Minibinder variants against a Nonomuraea SCP domain-containing protein

The target was an SCP domain-containing protein from Nonomuraea, possibly a single domain of the full protein. Its binding site consisted mostly of helices and loops, with many lysines and arginines set among small nonpolar residues.

Target sequence: MRRPLGLLAATTALATITAPASPARAVTASASSAAKVGSAQENEVVRLVNVRRAKKKGCRALKHHPQLHRAARGHSTDMAEQGYFAGTSRDGRSLTDRIEEAGFTGGTSFAENIAKGQRTPAQVVQAWMNASSTKPAIMNCRFTFIGVGAVKDSDGAIYWTQTFAAR

Starting design: MRRRREPFVVEAKEYEYERRGRRYDIMIIMFYDEDDELVIFATVWEDDDDFVYYDFRRIREDENGREVFREFERRARRVVRRR

In silico complex, binder last:
Amino acid sequence: MRRPLGLLAATTALATITAPASPARAVTASASSAAKVGSAQENEVVRLVNVRRAKKKGCRALKHHPQLHRAARGHSTDMAEQGYFAGTSRDGRSLTDRIEEAGFTGGTSFAENIAKGQRTPAQVVQAWMNASSTKPAIMNCRFTFIGVGAVKDSDGAIYWTQTFAAR
Amino acid sequence: MRRRREPFVVEAKEYEYERRGRRYDIMIIMFYDEDDELVIFATVWEDDDDFVYYDFRRIREDENGREVFREFERRARRVVRRR
């Protein structure tokens, strides 16, 4: 029996012939756009939040905003590195301080949920939806933007932050 | 109260386009909701700030979900083309 992988190495030459300009690159039809906001895991949180909001009349999908993402990831990083779990940063910065420092302007209202220890986007979104203290931010139809941060600490536990804004 | 099921995403696509110096982001998600109904929505943003399109509906059992998804893609792309 012949080893197919050696001859399919010519199909790895296919990888060079499958120049990225193939039809599968429809997302870049007019030009390569800006880098994606956030990690795959962080963007999956955004998708799942938008799934939860989709049936509520008057709720539009939230846009993952690069500046809110920076604020949220910064907070998750601070919690993971400094070993605390709170809405106020170790150095006393509030949610709105972190948003402003990330450069996000023009917001009219804000909210934030945090979580620690859930291993997947589905788990953390379900946990926030199950709690009366955190569900209202997800289901608030006035918000139009979200930022998500997910950062592992040295023990492997993930600190999750989702930051919402209306503008 | 009956415990709701966790929604299940069947297919999702995200597109980025540039047209006349503006960036457009398209998101399309087809999923089973908490009531086990198949639903789909599409959203288009212009730059970071503007919603320019949103559509949502249930997909009936007698419909082909793949064809409905393609229809939502076509409609969302048309929104960008008209900008």
């Amino acid at each position: 029996m012949r080893r197919p992988l050696g001859l399919l190495a010519a199909t790895t030459a296919l990888a060079t012939i499958t120049a990225p300009a193939s039809p599968a690159r429809a997302v870049t039809a007019s030009a390569s756009s800006a880098a994606k906001v956030g990690s795959a895991q962080e963007n999956e949180v955004v998708r799942l939040v938008n799934v939860r909001r989709a049936k509520k009349k008057g709720c539009r999908a939230l846009k993952h905003h690069p500046q809110l993402h920076r604020a949220a990831r910064g907070h998750s990083t601070d919690m993971a590195e400094q070993g605390y779990f709170a809405g106020t940063s170790r150095d006393g910065r509030s949610l709105t301080d972190r948003i402003e420092e990330a450069g996000f302007t023009g917001g009219t209202s804000f909210a934030e949920n945090i979580a620690k220890g859930q291993r997947t986007p589905a788990q953390v979104v379900q946990a926030w939806m199950n709690a009366s203290s955190t569900k209202p931010a997800i289901m608030n139809c006035r918000f139009t933007f979200i930022g998500v941060g997910a950062v592992k600490d040295s023990d492997g536990a993930i600190y999750w932050t989702q930051t919402f804004a209306a503008r | 109260m009956r415990r709701r099921r966790e929604p299940f995403v069947v297919e999702a696509k995200e597109y980025e386009y540039e047209r006349r110096g503006r960036r457009y982001d398209i998101m399309i998600i087809m999923f089973y909701d908490e009531d086990d109904e198949l639903v789909i929505f599409a959203t288009v943003w212009e730059d970071d700030d503007d919603f320019v399109y949103y559509d949502f509906r249930r997909i009936r059992e007698d419909e082909n979900g793949r064809e409905v998804f393609r229809e939502f893609e076509r409609r969302a792309r048309r929104v960008v083309r008209r900008r």

The design was an 83-residue minibinder that faced the site with four strands and nearby loops. All structures and outcomes here were computational predictions, and none came from an assay. Each round mutated the best design so far, called the reference, and was compared with it; mutations were carried forward only where stated.

1. E18S shortened Glu18, a residue on the binder's first strand with no lasting target contact. The variant scored below the reference, and its position on the target was uncertain. No direct contact of the glutamate explained the drop.

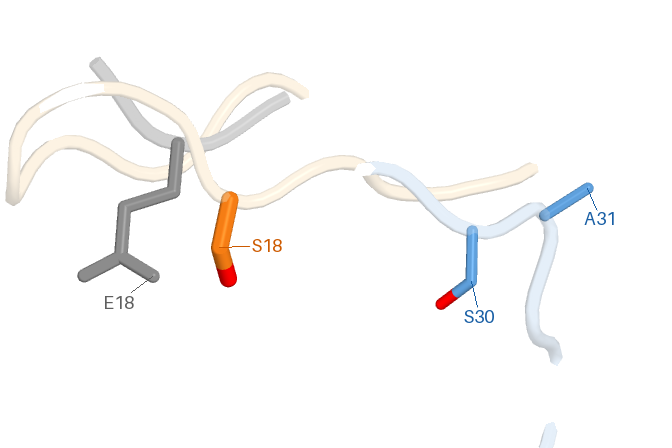
E18S is shown with target Ser30 and Ala31, with the old side chain gray, the new one orange and target residues blue. Each close-up shows one of several predicted models, with close polar atoms joined by dashes; the text goes by what most predictions agree on, which may be fewer bonds.

2. Y17G removed the side chain of first-strand Tyr17, which had rested against target Ala29. This design underperformed in silico and could not be placed reliably. Glycine offers no surface to replace the ring and tends to destabilize strands, so either effect may have contributed.

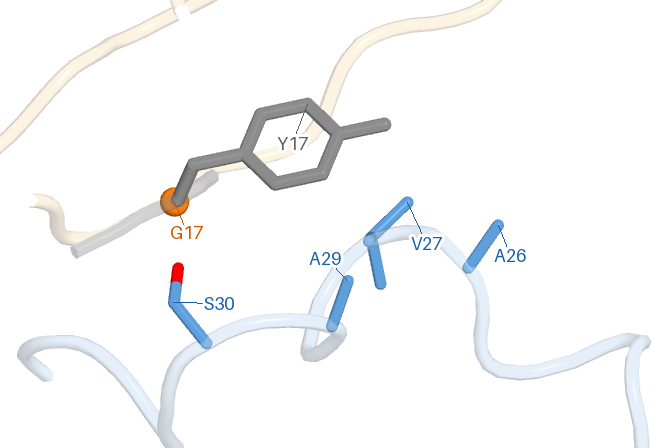
Y17G is overlaid on the earlier design's pose, with target Ala26, Val27, Ala29 and Ser30.

3. Binder Pro7 lay in a loop against target Val51 and Arg52, and P7Q exchanged it for glutamine. The result scored below the reference, with no dependable binding arrangement. Proline's compact ring may have both covered the valine and held the loop in shape.

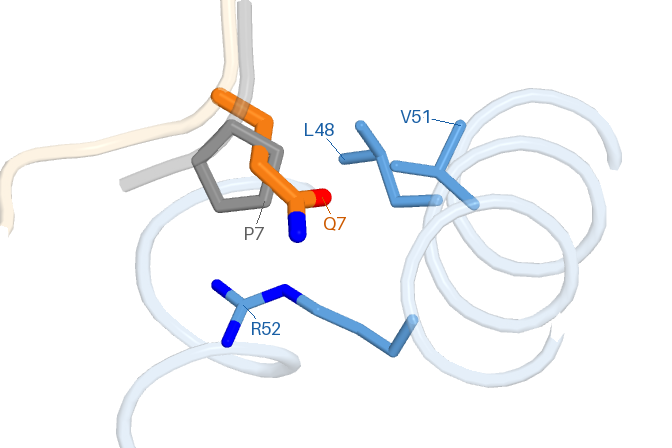
P7Q is superimposed on the earlier design's pose, with target Leu48, Val51 and Arg52.

4. E16D and F41W came together. On the binder, first-strand Glu16 had only grazed target Lys36, while third-strand Phe41 had sat against target Asn50 and Ala54. The pair underperformed in silico, leaving the pose unresolved. Tryptophan may have been too bulky against the target helix, but neither mutation was tested alone.

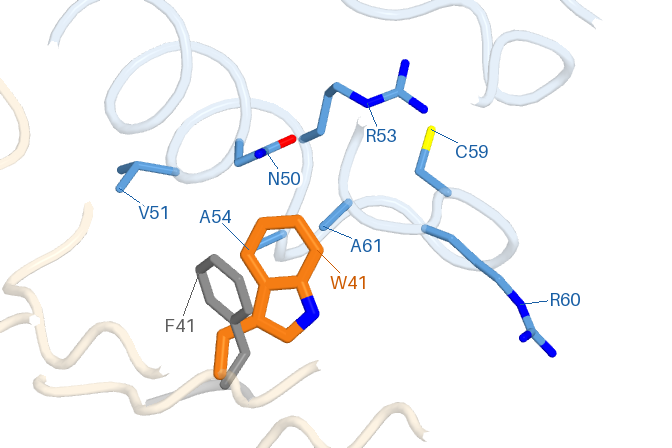
F41W is overlaid on the earlier design's pose, with target residues including Asn50, Val51 and Ala54.

5. F56K put lysine in place of fourth-strand Phe56, whose ring had leaned on target Ala54 and Lys55. It scored far above the reference and replaced it. In a shifted pose, the new lysine still touched Ala54 and also hydrogen-bonded to its backbone, although binder Asp33 lost its salt bridge to target Lys55. The target helix ended here, and the exposed carbonyls at such an end probably suited an ammonium group better than an aromatic ring.

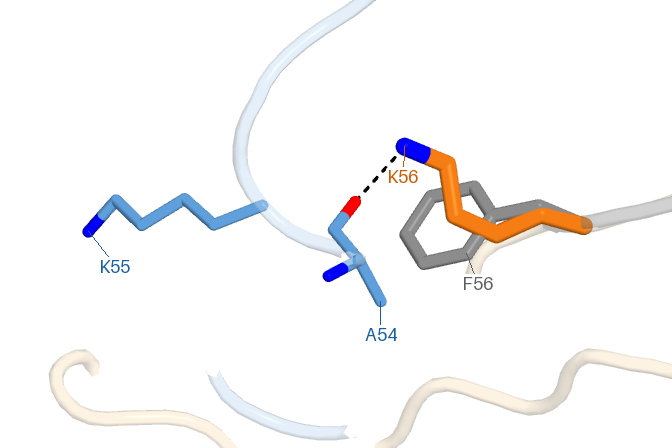
F56K is shown with target Ala54 and Lys55, the old binder overlaid on the new pose.

6. T43Q lengthened third-strand Thr43, a neighbor of target Ala61. The variant scored below the reference. Glutamine reached target Arg60 and hydrogen-bonded to the Ala61 backbone, but the binder moved, separating its Ile29 from target Val51 and its Trp45 from target Leu62. The added bond apparently did not repay the lost nonpolar contact.

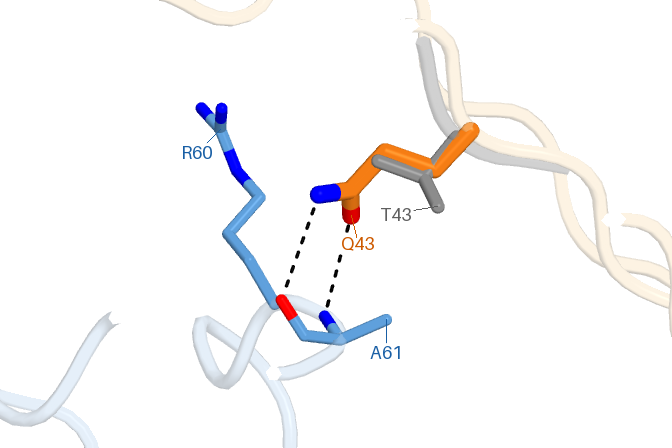
T43Q appears with target Arg60 and Ala61.

7. T43D placed an acid at the same binder position, where threonine had touched target Ala61. This underperformed by a wide margin in silico, and no trustworthy pose emerged. Together with the glutamine result, it suggested that a small, uncharged, strand-favoring residue fitted best here, despite the positive charges nearby.

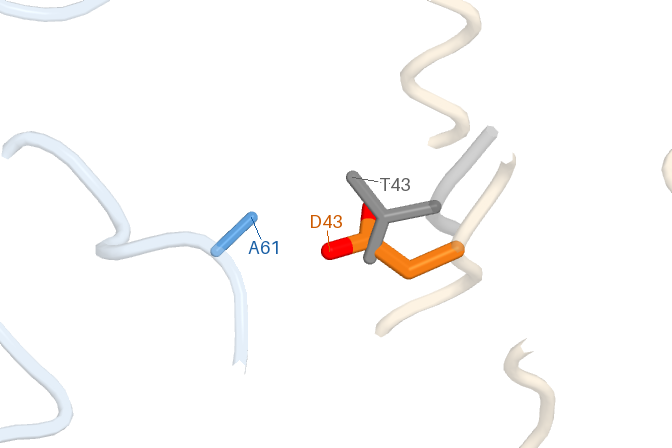
T43D is drawn with target Ala61.

8. V39R introduced arginine at third-strand Val39, which had made no consistent contact with the target. It outperformed the reference in silico and was kept. Arg39 lay against target Lys55, and as the pose adjusted, binder Asp33 regained its salt bridge to that lysine. Binder Asp49 also hydrogen-bonded to target His65, and binder Tyr54 met target Ala61. These gains plausibly outweighed the cost of bringing two positive side chains together.

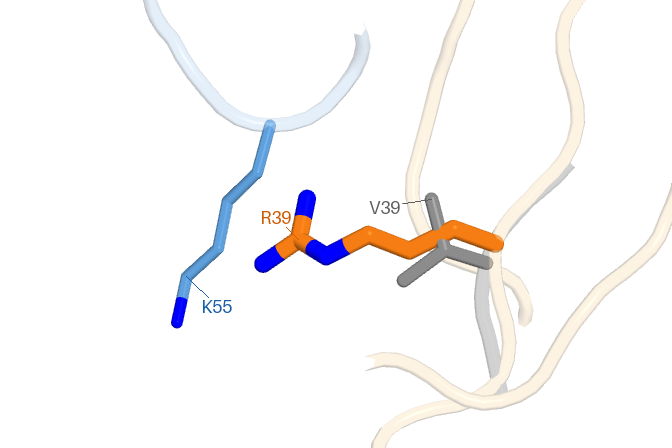
V39R is shown with target Lys55.

9. Asp48, in a binder loop, had rested on target Pro66, and D48V made it nonpolar. The design scored far below the reference. The binder shifted, and valine only brushed target Lys63, His65 and Phe145. Aspartate may have supported the loop's turn or complemented the basic surroundings, although it had formed no salt bridge in this reference.

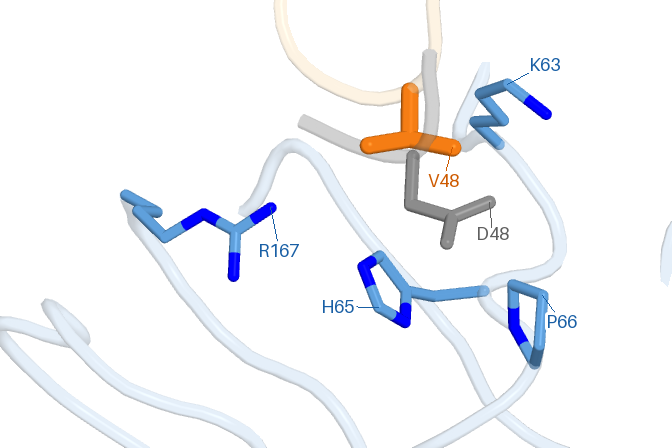
D48V appears with target Lys63, His65, Pro66 and Arg167.

10. D33E lengthened the second-strand acid paired with target Lys55, while D48N neutralized the loop residue beside target Pro66. In silico, the combination underperformed heavily. Glu33 kept the salt bridge and Asn48 hydrogen-bonded to target Lys63, but in the altered pose binder Ile29, Phe31 and Asp35 lost contacts with target Val51, Ala54 and Lys55, respectively. Either the extra length or the missing charge could have been responsible.

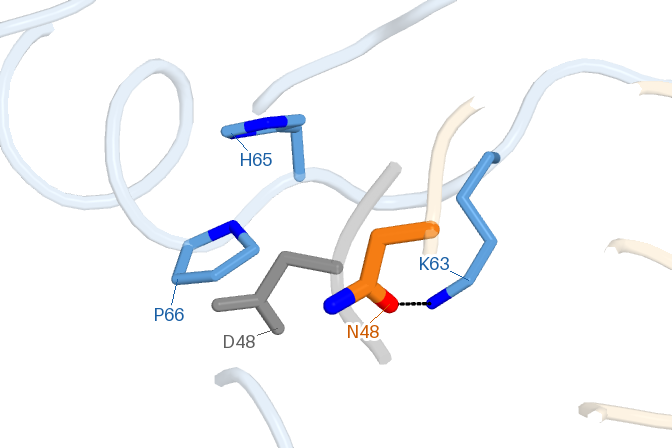
D48N is drawn with target Lys63, His65 and Pro66.

11. L38F enlarged third-strand Leu38, which had no stable partner on the target. It scored below the reference. Phenylalanine found no partner either, but the pose changed, breaking the salt bridge from binder Asp33 to target Lys55 and bringing binder Arg23 near the similarly charged target Lys63. The effect was presumably indirect, perhaps through the binder's own packing.

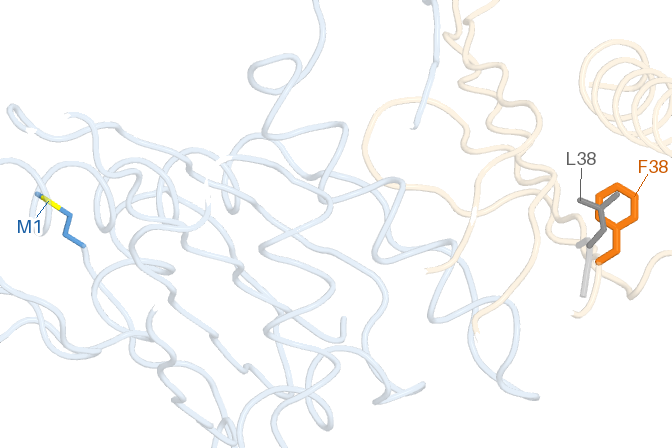
L38F is shown with target Met1.

12. F31V trimmed second-strand Phe31, whose ring had covered target Val51 and Ala54. The variant scored far below the reference. Valine reached only Val51, and as the binder resettled, its Tyr54 lost contact with target Ala61 and its Lys56 no longer nestled against target Ala54. A full ring seemed necessary to span this nonpolar patch.

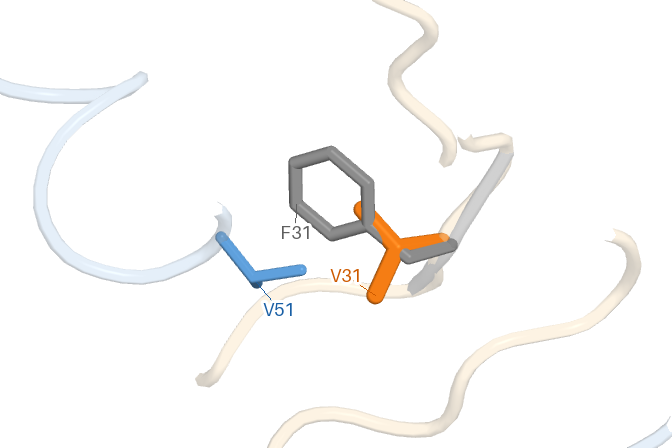
F31V appears with target Val51, the old binder superimposed on the new pose.

13. E6D and P7D changed adjacent binder loop residues: Glu6 had touched target Gln126, and Pro7 had touched target Val51 and Arg52. The double mutant underperformed in silico. Asp6 made only glancing contacts, while Asp7 stayed on Val51 and formed salt bridges with target Arg52 and Lys55. Meanwhile the pose shifted, and binder Asp33 and Asp35 lost their bridges to Lys55, so the new pairing may merely have displaced existing ones. Losing proline may also have mattered, as in round 3, though the two mutations were not separated.

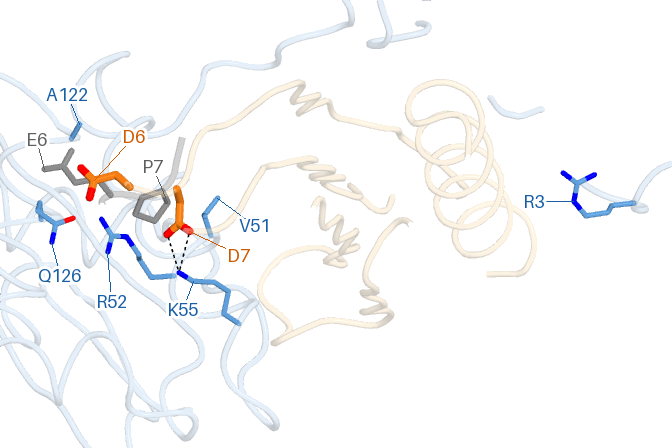
P7D and E6D are shown with target residues including Val51, Arg52, Lys55 and Gln126.

14. R19D reversed the charge of first-strand Arg19, which had no persistent target contact. It scored about level with the reference and was not retained. Asp19 also stayed out of the interface. With a change in pose, binder Asp48 gained a salt bridge to target Lys63 while binder Asp49 lost its hydrogen bond to target His65, possibly an even trade.

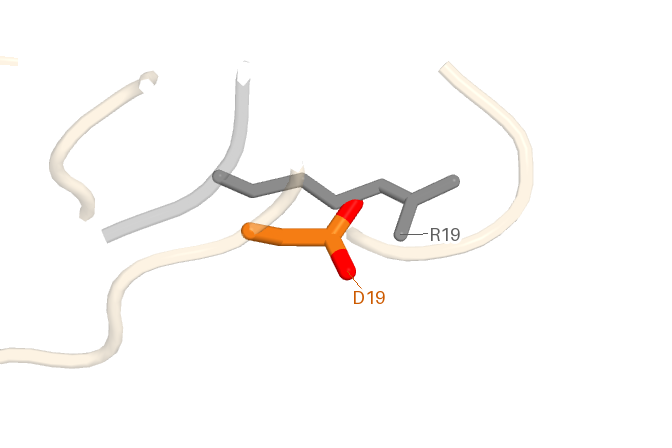
R19D is shown with the old binder overlaid on the new pose and no target residue near enough to draw.

15. K56E reversed the charge of binder Lys56, which by then hydrogen-bonded to the backbone of target Ala54, Lys56 and Cys59. The mutation greatly underperformed in silico. Glutamate made none of those bonds and scarcely reached Ala54 in the shifted pose. Like the original phenylalanine, a carboxylate cannot donate hydrogen bonds to carbonyls, which supported the inference that this position needed a positively charged donor.

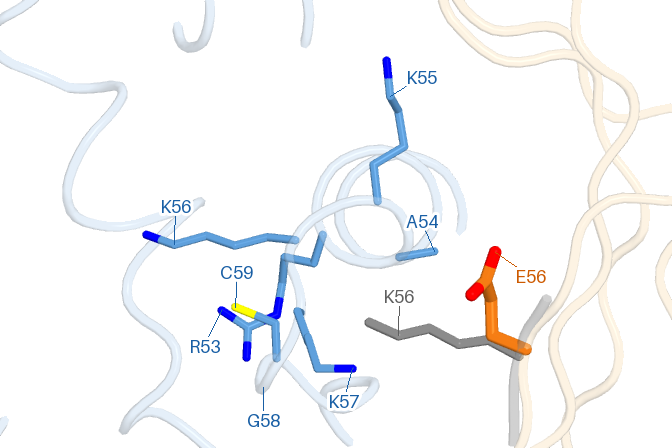
K56E is drawn with the target stretch from Arg53 to Cys59.

16. F8R and F51Q replaced two binder phenylalanines. First-strand Phe8 had no regular target contact, whereas fourth-strand Phe51 had lain against target Arg60. The pair scored above the reference, and both were carried forward. Arg8 stayed clear of the target, while Gln51 kept the Arg60 contact and hydrogen-bonded to that residue and to the backbone of target Ala61. As the pose shifted, binder Asp48 formed a salt bridge with target Lys63, and binder Asp49 let go of target His65. Glutamine's bonds offered a plausible explanation, but a contribution from F8R could not be excluded.

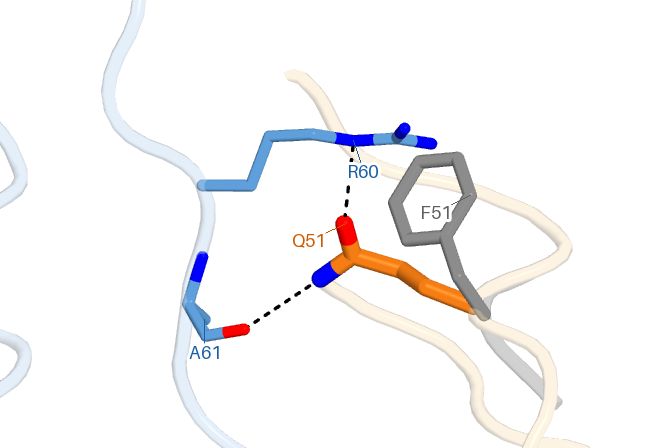
F51Q appears with target Arg60 and Ala61.

17. First-strand Glu14 had formed salt bridges with target Lys36 and Arg47, and E14M substituted an uncharged side chain of similar length. This design scored far below the reference. The pose moved, and methionine touched Arg47 but could replace neither bridge. The negative charge, more than the shape, was probably what counted.

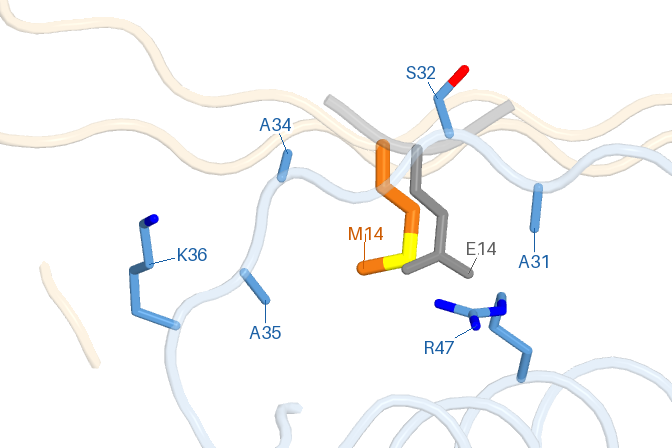
E14M is shown with target residues including Ala35, Lys36 and Arg47.

18. F31Y added a hydroxyl to binder Phe31, the ring over target Val51 and Ala54. It underperformed the reference in silico. Tyrosine kept only the Val51 contact, binder Ile29 came away from that valine, and binder Asp33 lost its salt bridge to target Lys55. Taken with F31V, this suggested that the patch favored a side chain both large and fully nonpolar.

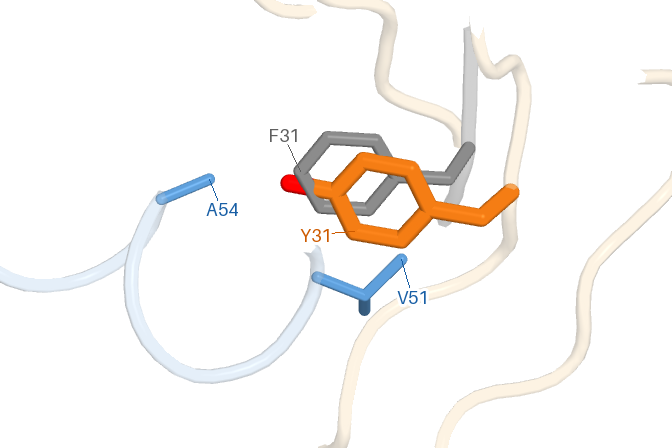
F31Y is drawn with target Val51 and Ala54.

The best design overall was the one from round 16, carrying F8R, V39R, F51Q and F56K. It scored far above the starting design, and its interface was predicted with confidence.

Final sequence: MRRRREPRVVEAKEYEYERRGRRYDIMIIMFYDEDDELRIFATVWEDDDDQVYYDKRRIREDENGREVFREFERRARRVVRRR

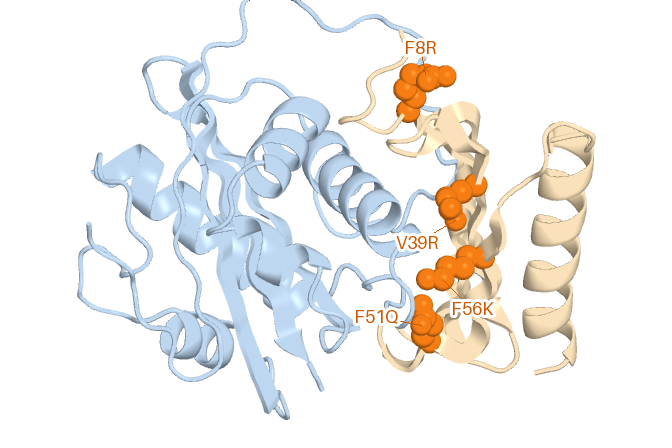
The whole final complex is shown with the target pale blue, the binder pale orange and side chains that differ from the start as orange spheres.

Against this target, the predictions favored a nonpolar center bordered by well-placed polar groups. Binder Pro7, Ile29, Phe31 and Phe41 covered the target helix around Val51 and Ala54, while binder Thr43, Trp45 and Tyr54 lay along the target loop around Ala61. Phenylalanine was preferred at position 31, threonine at 43 and proline at 7. The largest predicted gain came from lysine at binder position 56, which donated hydrogen bonds to the backbone at the end of the target helix. Arginine at 39 also helped, and hydrogen-bonding glutamine at 51 was favored in combination with arginine at 8.

Around that center, the predictions favored keeping the binder's acids, most clearly Glu14 opposite target Lys36 and Arg47, and Asp48 beside target Lys63 and Pro66. In the final model, binder Asp25 also paired with target Lys63, Asp33 and Asp35 with target Lys55, and Asp49 with target Arg167. The predictions disfavored nonpolar replacements at binder positions 14 and 48, a smaller or hydroxylated side chain at 31, and acids at 43 or 56, however basic the site looked overall. They also favored leaving binder Tyr17, Glu18 and Leu38 alone, and gave little support to new polar bonds made at the expense of existing contacts.